# Minibinder variants against a DUF4145 domain-containing protein

The target is a bacterial DUF4145 domain-containing protein.

Target sequence: MILSEYKAKAKLDDKVQAEQAKYICFYQYKENGVTSFSMSDISHWFIDFGYSQINVSRLKSNLIKGKNKSFIVSKTNKESLEFIPIQLENLGQELASFWNDTETVVSNSELLDESKFCGKRSYLDKLIKQINHTYKNNCYDACAVLLRRVFEIVLVLSFQKNGIENEITKPDGTHMMLEGITKKAAGNIVLKIPKRISDNFDTFRDVGNSSAHNITYIAMRKDIDDISRAYRVMLEELYNKAGLL

Starting binder sequence: MSWLDRIDEVLRYGSPEEQRRFWAANLATGLAMLAAARANSEALVREAYETFQDALNEVWRDVQARREREGRR

Co-folded model of the target and the binder:
């Protein structure tokens, strides 16, 4: 969706500046995968949308304070804001129809094959669609998080389907973390996951992680593309083990 | 009953508001895990997961309680 079309459809001219900033940041989240919003970027985007230059301090204060605040200051960068999750979810539902048309074009460039994998469990279906959406829209950090989450879910479902969920269940009844689950799955005599697949489990667990000492690392398209073929092979294997194919 | 089964129940039987609460918690977890990955911190990953479990269980309990009240009528 182009900027001028979004501005008109969202009726940004009718909104107070704090609300304008919320919708402008959401546009950048949806179009460009931005999840951390510096006041410098917000100021630049206001000009791009045809508005006057903002008072940075006053606007920042209005965005992070008050009863209906939509943002918090980033824990990792005091100069950046992040959406409060409930506000981001509510805004995504409000504006869901704005991007529906792009999903009709995605089928020829899907990272994961929705026709093969979707239709079995609604939560997995939603996550797979979000993986394809984030990949198409260059949101590779979000894509990596979702890939790890789907990987964990299909592992758990595989243990459940094969009657060995107890192997990944702690004494308090909750599951192990993903690292423990992958160790239990690799070489598992019941699951019988091929070694060529389980040899990549650490890679799938760690997708999008920085090299150990670079806190500025941001997942790149290459990080996803390098694992994508092996990931698809793994996903098909675990969908079968989970009884979903 | 696993946490995955509780998610399925929330998505099948939850009101629109209850489902929004779940999706907000799911999104919060994704953002927290992204931040934890950037910080290379297993402790932050664990915290995000535990926070998600608590939020899921709260929504799931509300869904079950509402269904029991409606089923008694």
């Amino acid at each position: 969706m182009i900027l001028s079309e979004y501005k008109a459809k969202a009726k940004l001219d009718d909104k107070v500046q704090a609300e304008q900033a919320k919708y402008i940041c959401f546009y950048q989240y949806k179009e460009n995968g931005v999840t951390s919003f510096s006041m410098s970027d917000i100021s630049h985007w206001f000009i791009d949308f045809g508005y006057s230059q903002i008072n940075v301090s006053r606007l920042k204060s209005n965005l992070i304070k008050g009863k209906n605040k939509s943002f918090i200051v980033s824990k990792t960068n005091k100069e950046s804001l992040e959406f409060i999750p409930i506000q981001l979810e509510n805004l995504g539902q409000e504006l869901a129809s704005f991007w529906n048309d792009t999903e009709t074009v995605v089928s020829n460039s899907e990272l994961l094959d929705e026709s093969k994998f979707c239709g079995k469990r609604s939560y997995l279906d939603k996550l797979i669609k979000q993986i394809n959406h984030t990949y198409k829209n260059n949101c590779y950090d979000a894509c990596a998080v979702l890939l790890r989450r789907v990987f964990e879910i299909v592992l758990v479902l595989s243990f459940q389907k094969n009657g060995i969920e107890n192997e990944i269940t702690k004494p308090d009844g909750t599951h192990m973390m993903l690292e423990g689950i992958t160790k239990k799955a690799a070489g598992n005599i019941v699951l019988k996951i091929p070694k060529r697949i389980s040899d990549n489990f650490d890679t799938f667990r760690d997708v999008g992680n920085s090299s150990a000492h670079n806190i500025t690392y941001i997942a790149m398209r290459k990080d996803i593309d390098d694992i994508s073929r092996a990931y698809r092979v793994m996903l098909e294997e675990l969908y079968n083990k989970a009884g979903l194919l | 009953m696993s946490w995955l089964d509780r998610i399925d129940e929330v998505l099948r039987y939850g009101s629109p508001e209850e489902q929004r609460r779940f999706w907000a918690a799911n999104l919060a977890t994704g953002l927290a895990m992204l931040a934890a990955a950037r910080a290379n911190s297993e402790a932050l990953v664990r915290e995000a997961y535990e926070t998600f479990q608590d939020a899921l269980n709260e929504v799931w309990r509300d869904v079950q309680a509402r269904r029991e009240r409606e089923g008694r009528r």

All structures and binding changes described here are computed predictions, not measurements.

Design 1. L34Q replaces a leucine in the binder's second helix that rests against target Asp141 and Val145. The mutation is a predicted loss for binding, so the starting design remains the running best. Gln34 only grazes those two residues and target Thr35. A polar amide is probably a poorer partner for Val145 than the leucine's hydrocarbon.

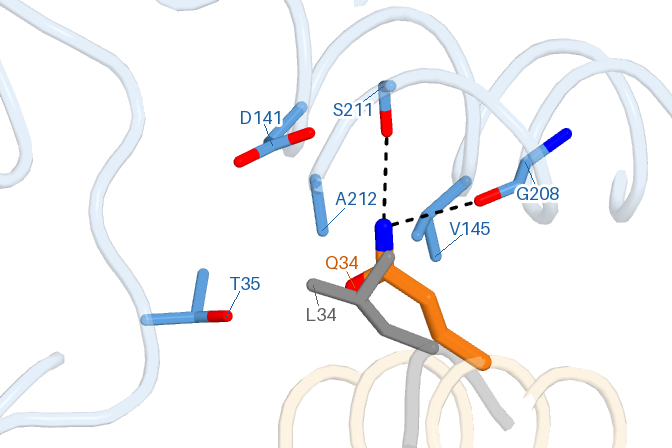
L34Q near target Thr35, Asp141 and Val145, with the old side chain in gray, the new one in orange and target residues in blue. Dashes in these pictures mark polar contacts in a single prediction; the discussion ignores those that don't recur across predictions.

Design 2. G30Q adds a side chain in helix 2, where the glycine lies just within reach of target Val145 and Arg149. It would seem that G30Q leaves predicted affinity higher, and this design becomes the running best. Gln30 hydrogen-bonds to target Gln130 and lies against Leu146. The binder shifts, and its Asn26 loses a hydrogen bond to target Arg149. Filling the space left by glycine appears to outweigh that loss.

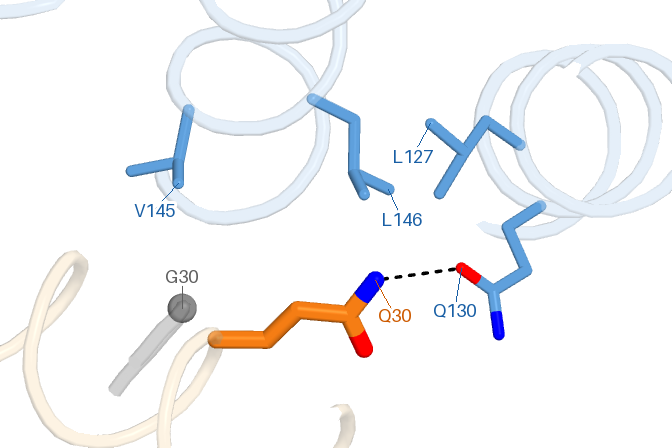
G30Q with target Leu127, Gln130, Val145 and Leu146.

Design 3. L34Y puts an aromatic ring in place of the leucine that contacts target Asp141 and Val145. The variant is predicted to bind far less strongly than the running best, and Leu34 stays. Tyr34 keeps both contacts and adds a hydrogen bond to Asp141, so the contacts alone do not explain the drop. The bulky, rigid ring may fit this site poorly.

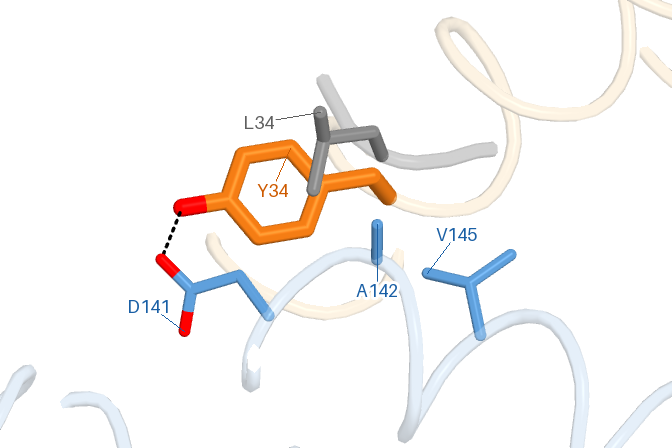
L34Y with target Asp141, Ala142 and Val145.

Design 4. L4M and N26R are made together. Binder Leu4, in helix 1, sits on a hydrophobic patch of target Ile153, Val156 and Leu157, while binder Asn26, in helix 2, lies against target Tyr123 and hydrogen-bonds to it. In models of the complex, the variant binds far less favorably than the running best, and neither mutation is kept. Its placement on the target is too uncertain for contacts to be read. Arginine may be too long to reproduce the asparagine's hydrogen bond, but the two mutations cannot be judged separately.

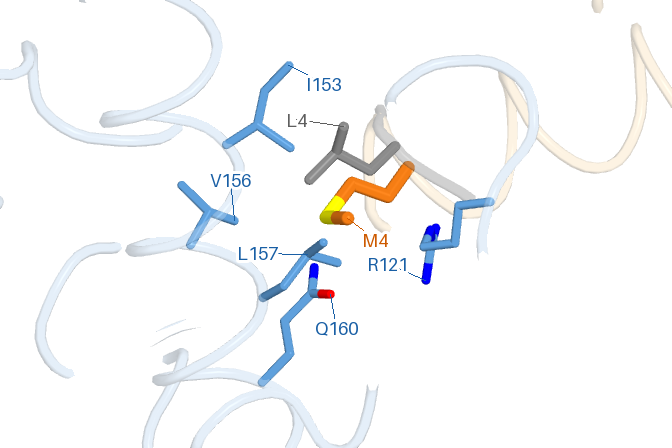
L4M laid onto the earlier design's pose, with target Arg121, Ile153, Val156, Leu157 and Gln160.

Design 5. S2Y changes the serine in the binder's N-terminal loop that hydrogen-bonds to target Gln160. Swapping in tyrosine is expected to leave a weaker binder, so the running best is unchanged. Tyr2 gives up that bond and leans on target His175. Binder Trp3 loses its hydrogen bond to His175, and binder Tyr49 loses its packing against target Glu152 and Met177. The new ring seems to disturb more than it adds.

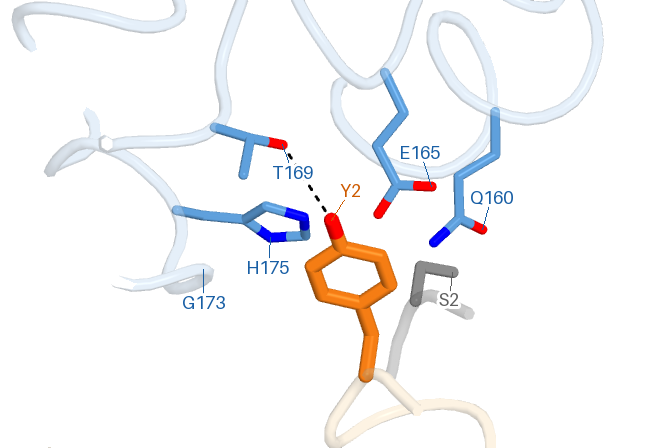
S2Y with target Gln160, Glu165 and His175.

Design 6. I7Y and N26V alter two binder residues that meet target Tyr123: Ile7 packs against it from helix 1, and Asn26 both touches it and hydrogen-bonds to it. If we introduce the pair, we see much looser predicted binding, and both are dropped. No reliable bound arrangement emerges. Valine's side chain cannot hydrogen-bond, and a tyrosine at position 7 could crowd Tyr123, so either or both may be responsible.

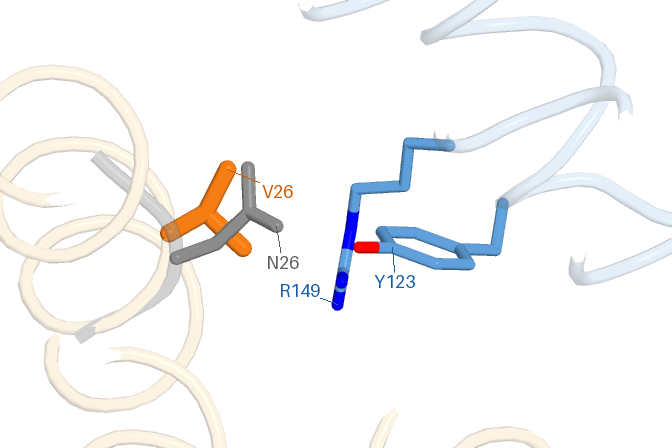
N26V laid onto the earlier design's pose, with target Tyr123 and Arg149.

Design 7. V45W enlarges a valine in binder helix 3 that touches target Met177. The mutation is a large predicted gain for binding and joins G30Q in the running best. Trp45 lies against target Val145 and Arg148 and hydrogen-bonds to Asn209. The binder shifts, and its Glu42 no longer sits close to the like-charged target Glu179. The indole probably covers surface that valine cannot reach, and reduced charge repulsion may also help.

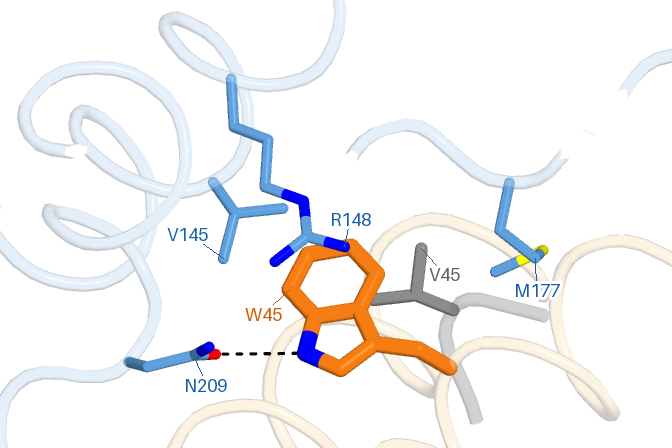
V45W with target Val145, Arg148, Met177 and Asn209.

Design 8. E47R reverses the charge of a helix 3 glutamate that only brushes target Lys75. It would seem that E47R leaves computed affinity about where it was, and it is not carried forward. Arg47 finds no lasting partner on the target, and binder Trp3 loses its packing against target Arg149. The glutamate's marginal contact apparently contributes little.

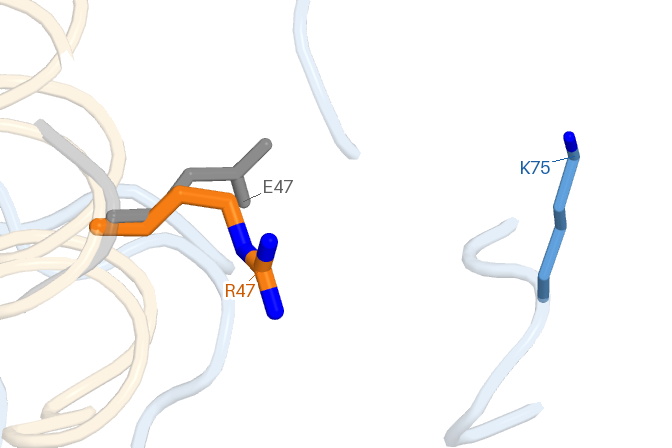
E47R with target Lys75.

Design 9. D54R reverses another charge in helix 3, at an aspartate with no consistent target contact. The variant is predicted to bind about as strongly as the running best, which stays as it is. Arg54 does not engage the target either, which suggests that this position lies outside the interface.

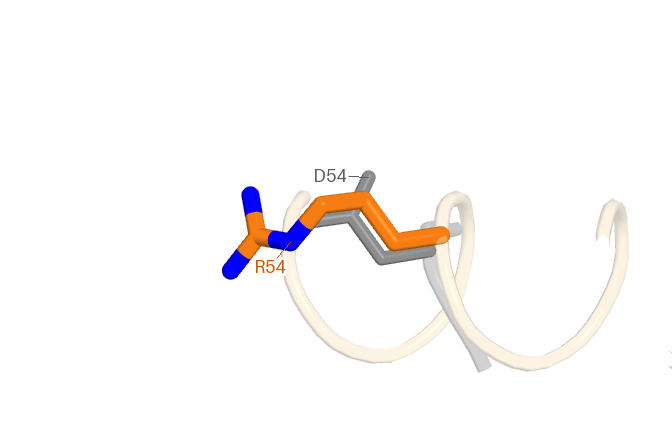
D54R, with no target residue close enough to be drawn.

Design 10. L27F replaces a helix 2 leucine that rests on target Leu88 and Glu89. In the modelled complex, the variant binds about as favorably as the running best, and Leu27 is retained. Phe27 makes no persistent contact with the target. Since losing the leucine's contacts has so little effect, they are probably peripheral.

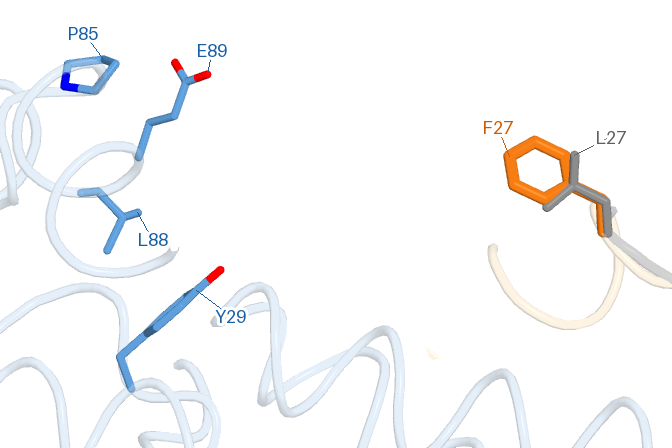
L27F with target Tyr29, Pro85, Leu88 and Glu89.

Design 11. N26T changes only the binder asparagine that lies against target Tyr123 and hydrogen-bonds to it. Swapping in threonine is predicted to leave a far weaker binder, so Asn26 stays. Thr26 scarcely reaches Tyr123, and the hydrogen bond is gone. Polarity alone seems insufficient here: the site probably needs the reach and geometry of the asparagine amide. That would also fit designs 4 and 6, which both replace it.

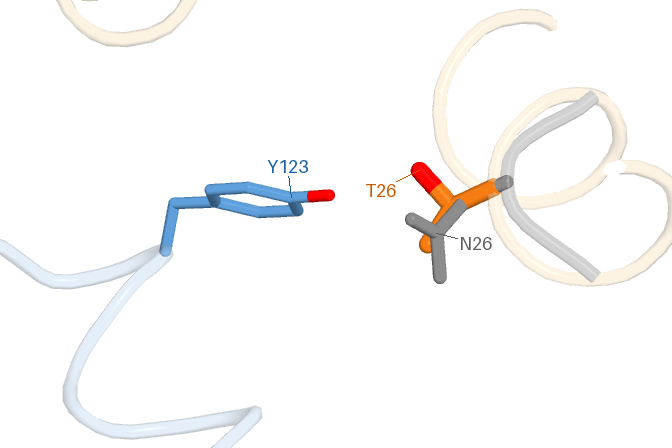
N26T with target Tyr123.

Design 12. L11E and R20E add two acidic side chains to the binder. Leu11, in helix 1, packs against target Tyr123, while Arg20, in helix 2, has no stable target contact. If we introduce both, we see looser binding in the prediction, and neither is kept. Glu11 hydrogen-bonds to target Ser122 and forms a salt bridge with Lys126, while Glu20 has no lasting partner. The binder shifts, and its Leu4 gains contacts with target Arg121, Tyr123 and Leu124. However, binder Ser2 loses its bond to target Gln160, and binder Trp3 loses its bond to target His175 and its packing against Arg149. The new polar contacts may not repay these losses and the missing leucine, though neither mutation is tested alone.

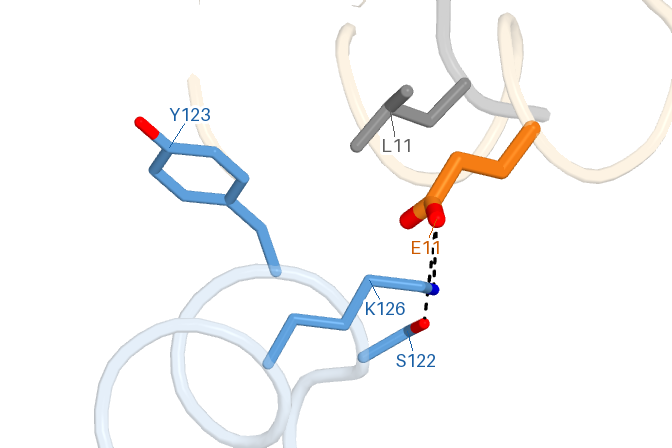
L11E with target Ser122, Tyr123 and Lys126.

Design 13. L34M and Y49R are made together. Binder Leu34 contacts target Asp141 and Val145, while Tyr49, in binder helix 3, now only skims target Arg149, Glu152 and His175. The pair is a predicted gain for binding, and both mutations enter the running best. Met34 keeps the leucine's contacts and adds target Thr35 and Ala142. Arg49 forms a salt bridge with target Glu152, hydrogen-bonds to the backbone of His175 and Met176, and lies along Met177. Elsewhere, binder Asn26 regains its bond to target Arg149, and binder Gln30 trades its bond to target Gln130 for one to the Ala142 backbone, also packing against Val145. Binder Trp3 comes away from target Arg149, and binder Arg38 loses its salt bridge with target Asp141. Flexible, nonpolar methionine plausibly fits where glutamine and tyrosine do not, and arginine complements an acidic site, but neither mutation can be given the credit alone.

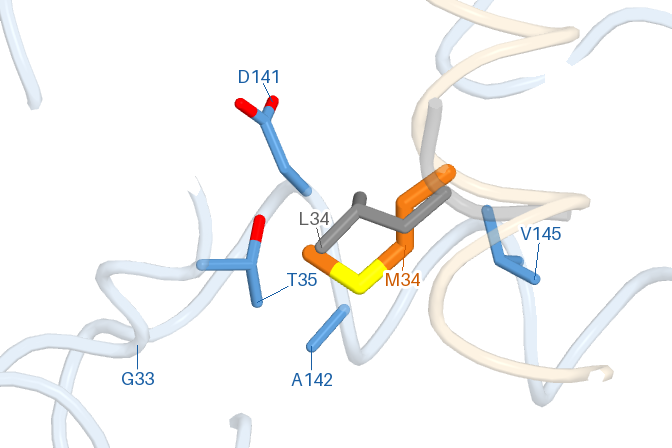
L34M with target Gly33, Thr35, Asp141, Ala142 and Val145.

Design 14. L4H places histidine where the binder's leucine meets target Ile153, Val156 and Leu157. It would seem that L4H leaves predicted affinity roughly unchanged, and it is not adopted. His4 sits on the same residues. Binder Arg38 recovers its salt bridge with target Asp141, while binder Trp3 loses its bond to target His175. The histidine ring appears to cover the patch adequately despite being more polar.

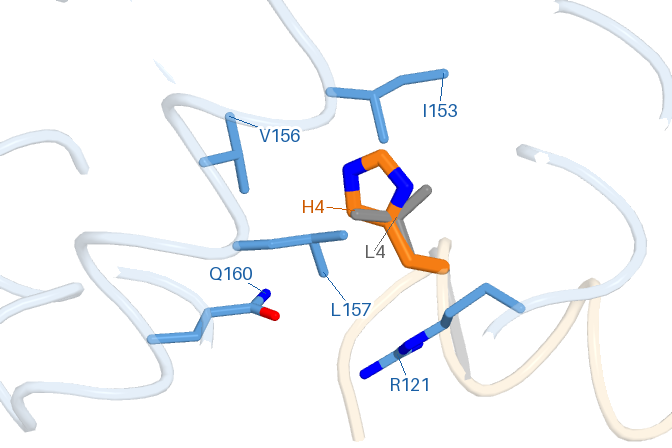
L4H with target Arg121, Ile153, Val156, Leu157 and Gln160.

Design 15. L4I exchanges the same leucine, on target Ile153, Val156 and Leu157, for its isomer. The variant is computed to bind about as strongly as the running best, so Leu4 remains. Ile4 keeps those contacts, and binder Asn40 gains a hydrogen bond to target Ser211 with no evident benefit. The patch seems tolerant of side-chain shape.

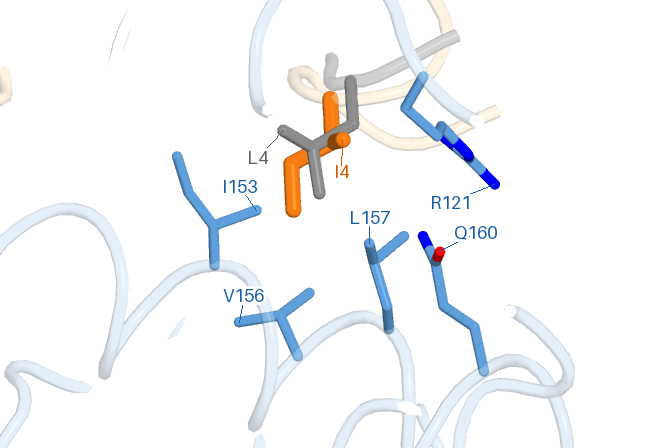
L4I with target Arg121, Ile153, Val156, Leu157 and Gln160.

The best design overall is design 13, which carries G30Q, L34M, V45W and Y49R. It is predicted to bind far more strongly than the starting design, and its interface is modelled with confidence.

Final binder sequence: MSWLDRIDEVLRYGSPEEQRRFWAANLATQLAMMAAARANSEALWREARETFQDALNEVWRDVQARREREGRR

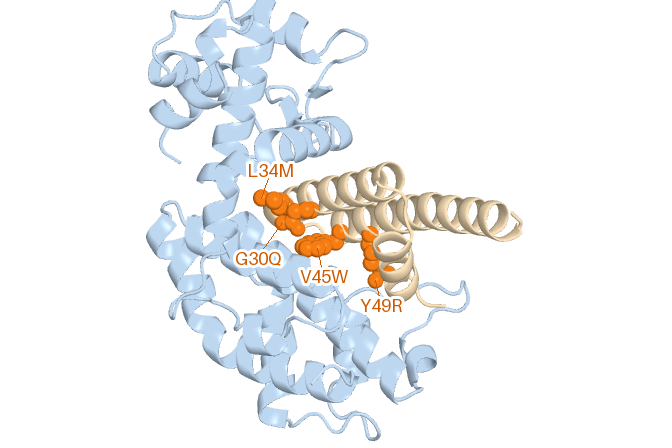
The whole final complex, with the target in pale blue, the binder in pale orange and the side chains that differ from the start as orange spheres.

Against this target, the predictions favor a binder that holds target Tyr123 and covers the helical surface from Asp141 to Glu152. Binder position 26 is best left as asparagine, which hydrogen-bonds to target Tyr123 and Arg149, while binder Ile7, Leu11, Phe22 and Trp23 supply hydrophobic packing around the tyrosine. The clearest single gains come from side chains that both pack and can hydrogen-bond: glutamine at binder position 30 and, above all, tryptophan at 45, against target Val145 and Arg148. Flexible, nonpolar Met34 and positively charged Arg49, which faces target Glu152, are favored as a pair.

Near the binder's N-terminus, the favored design keeps hydrogen bonds from Ser2 and Trp3 to target Gln160 and His175, and salt bridges from Asp5 and Asp8 to target Arg121. Binder position 4 accepts leucine, isoleucine or histidine, and the mutations tried at 27, 47 and 54 make little difference. The predictions disfavor replacing Asn26, placing glutamine or tyrosine at 34, placing tyrosine at 2, and introducing glutamates at 11 and 20 together.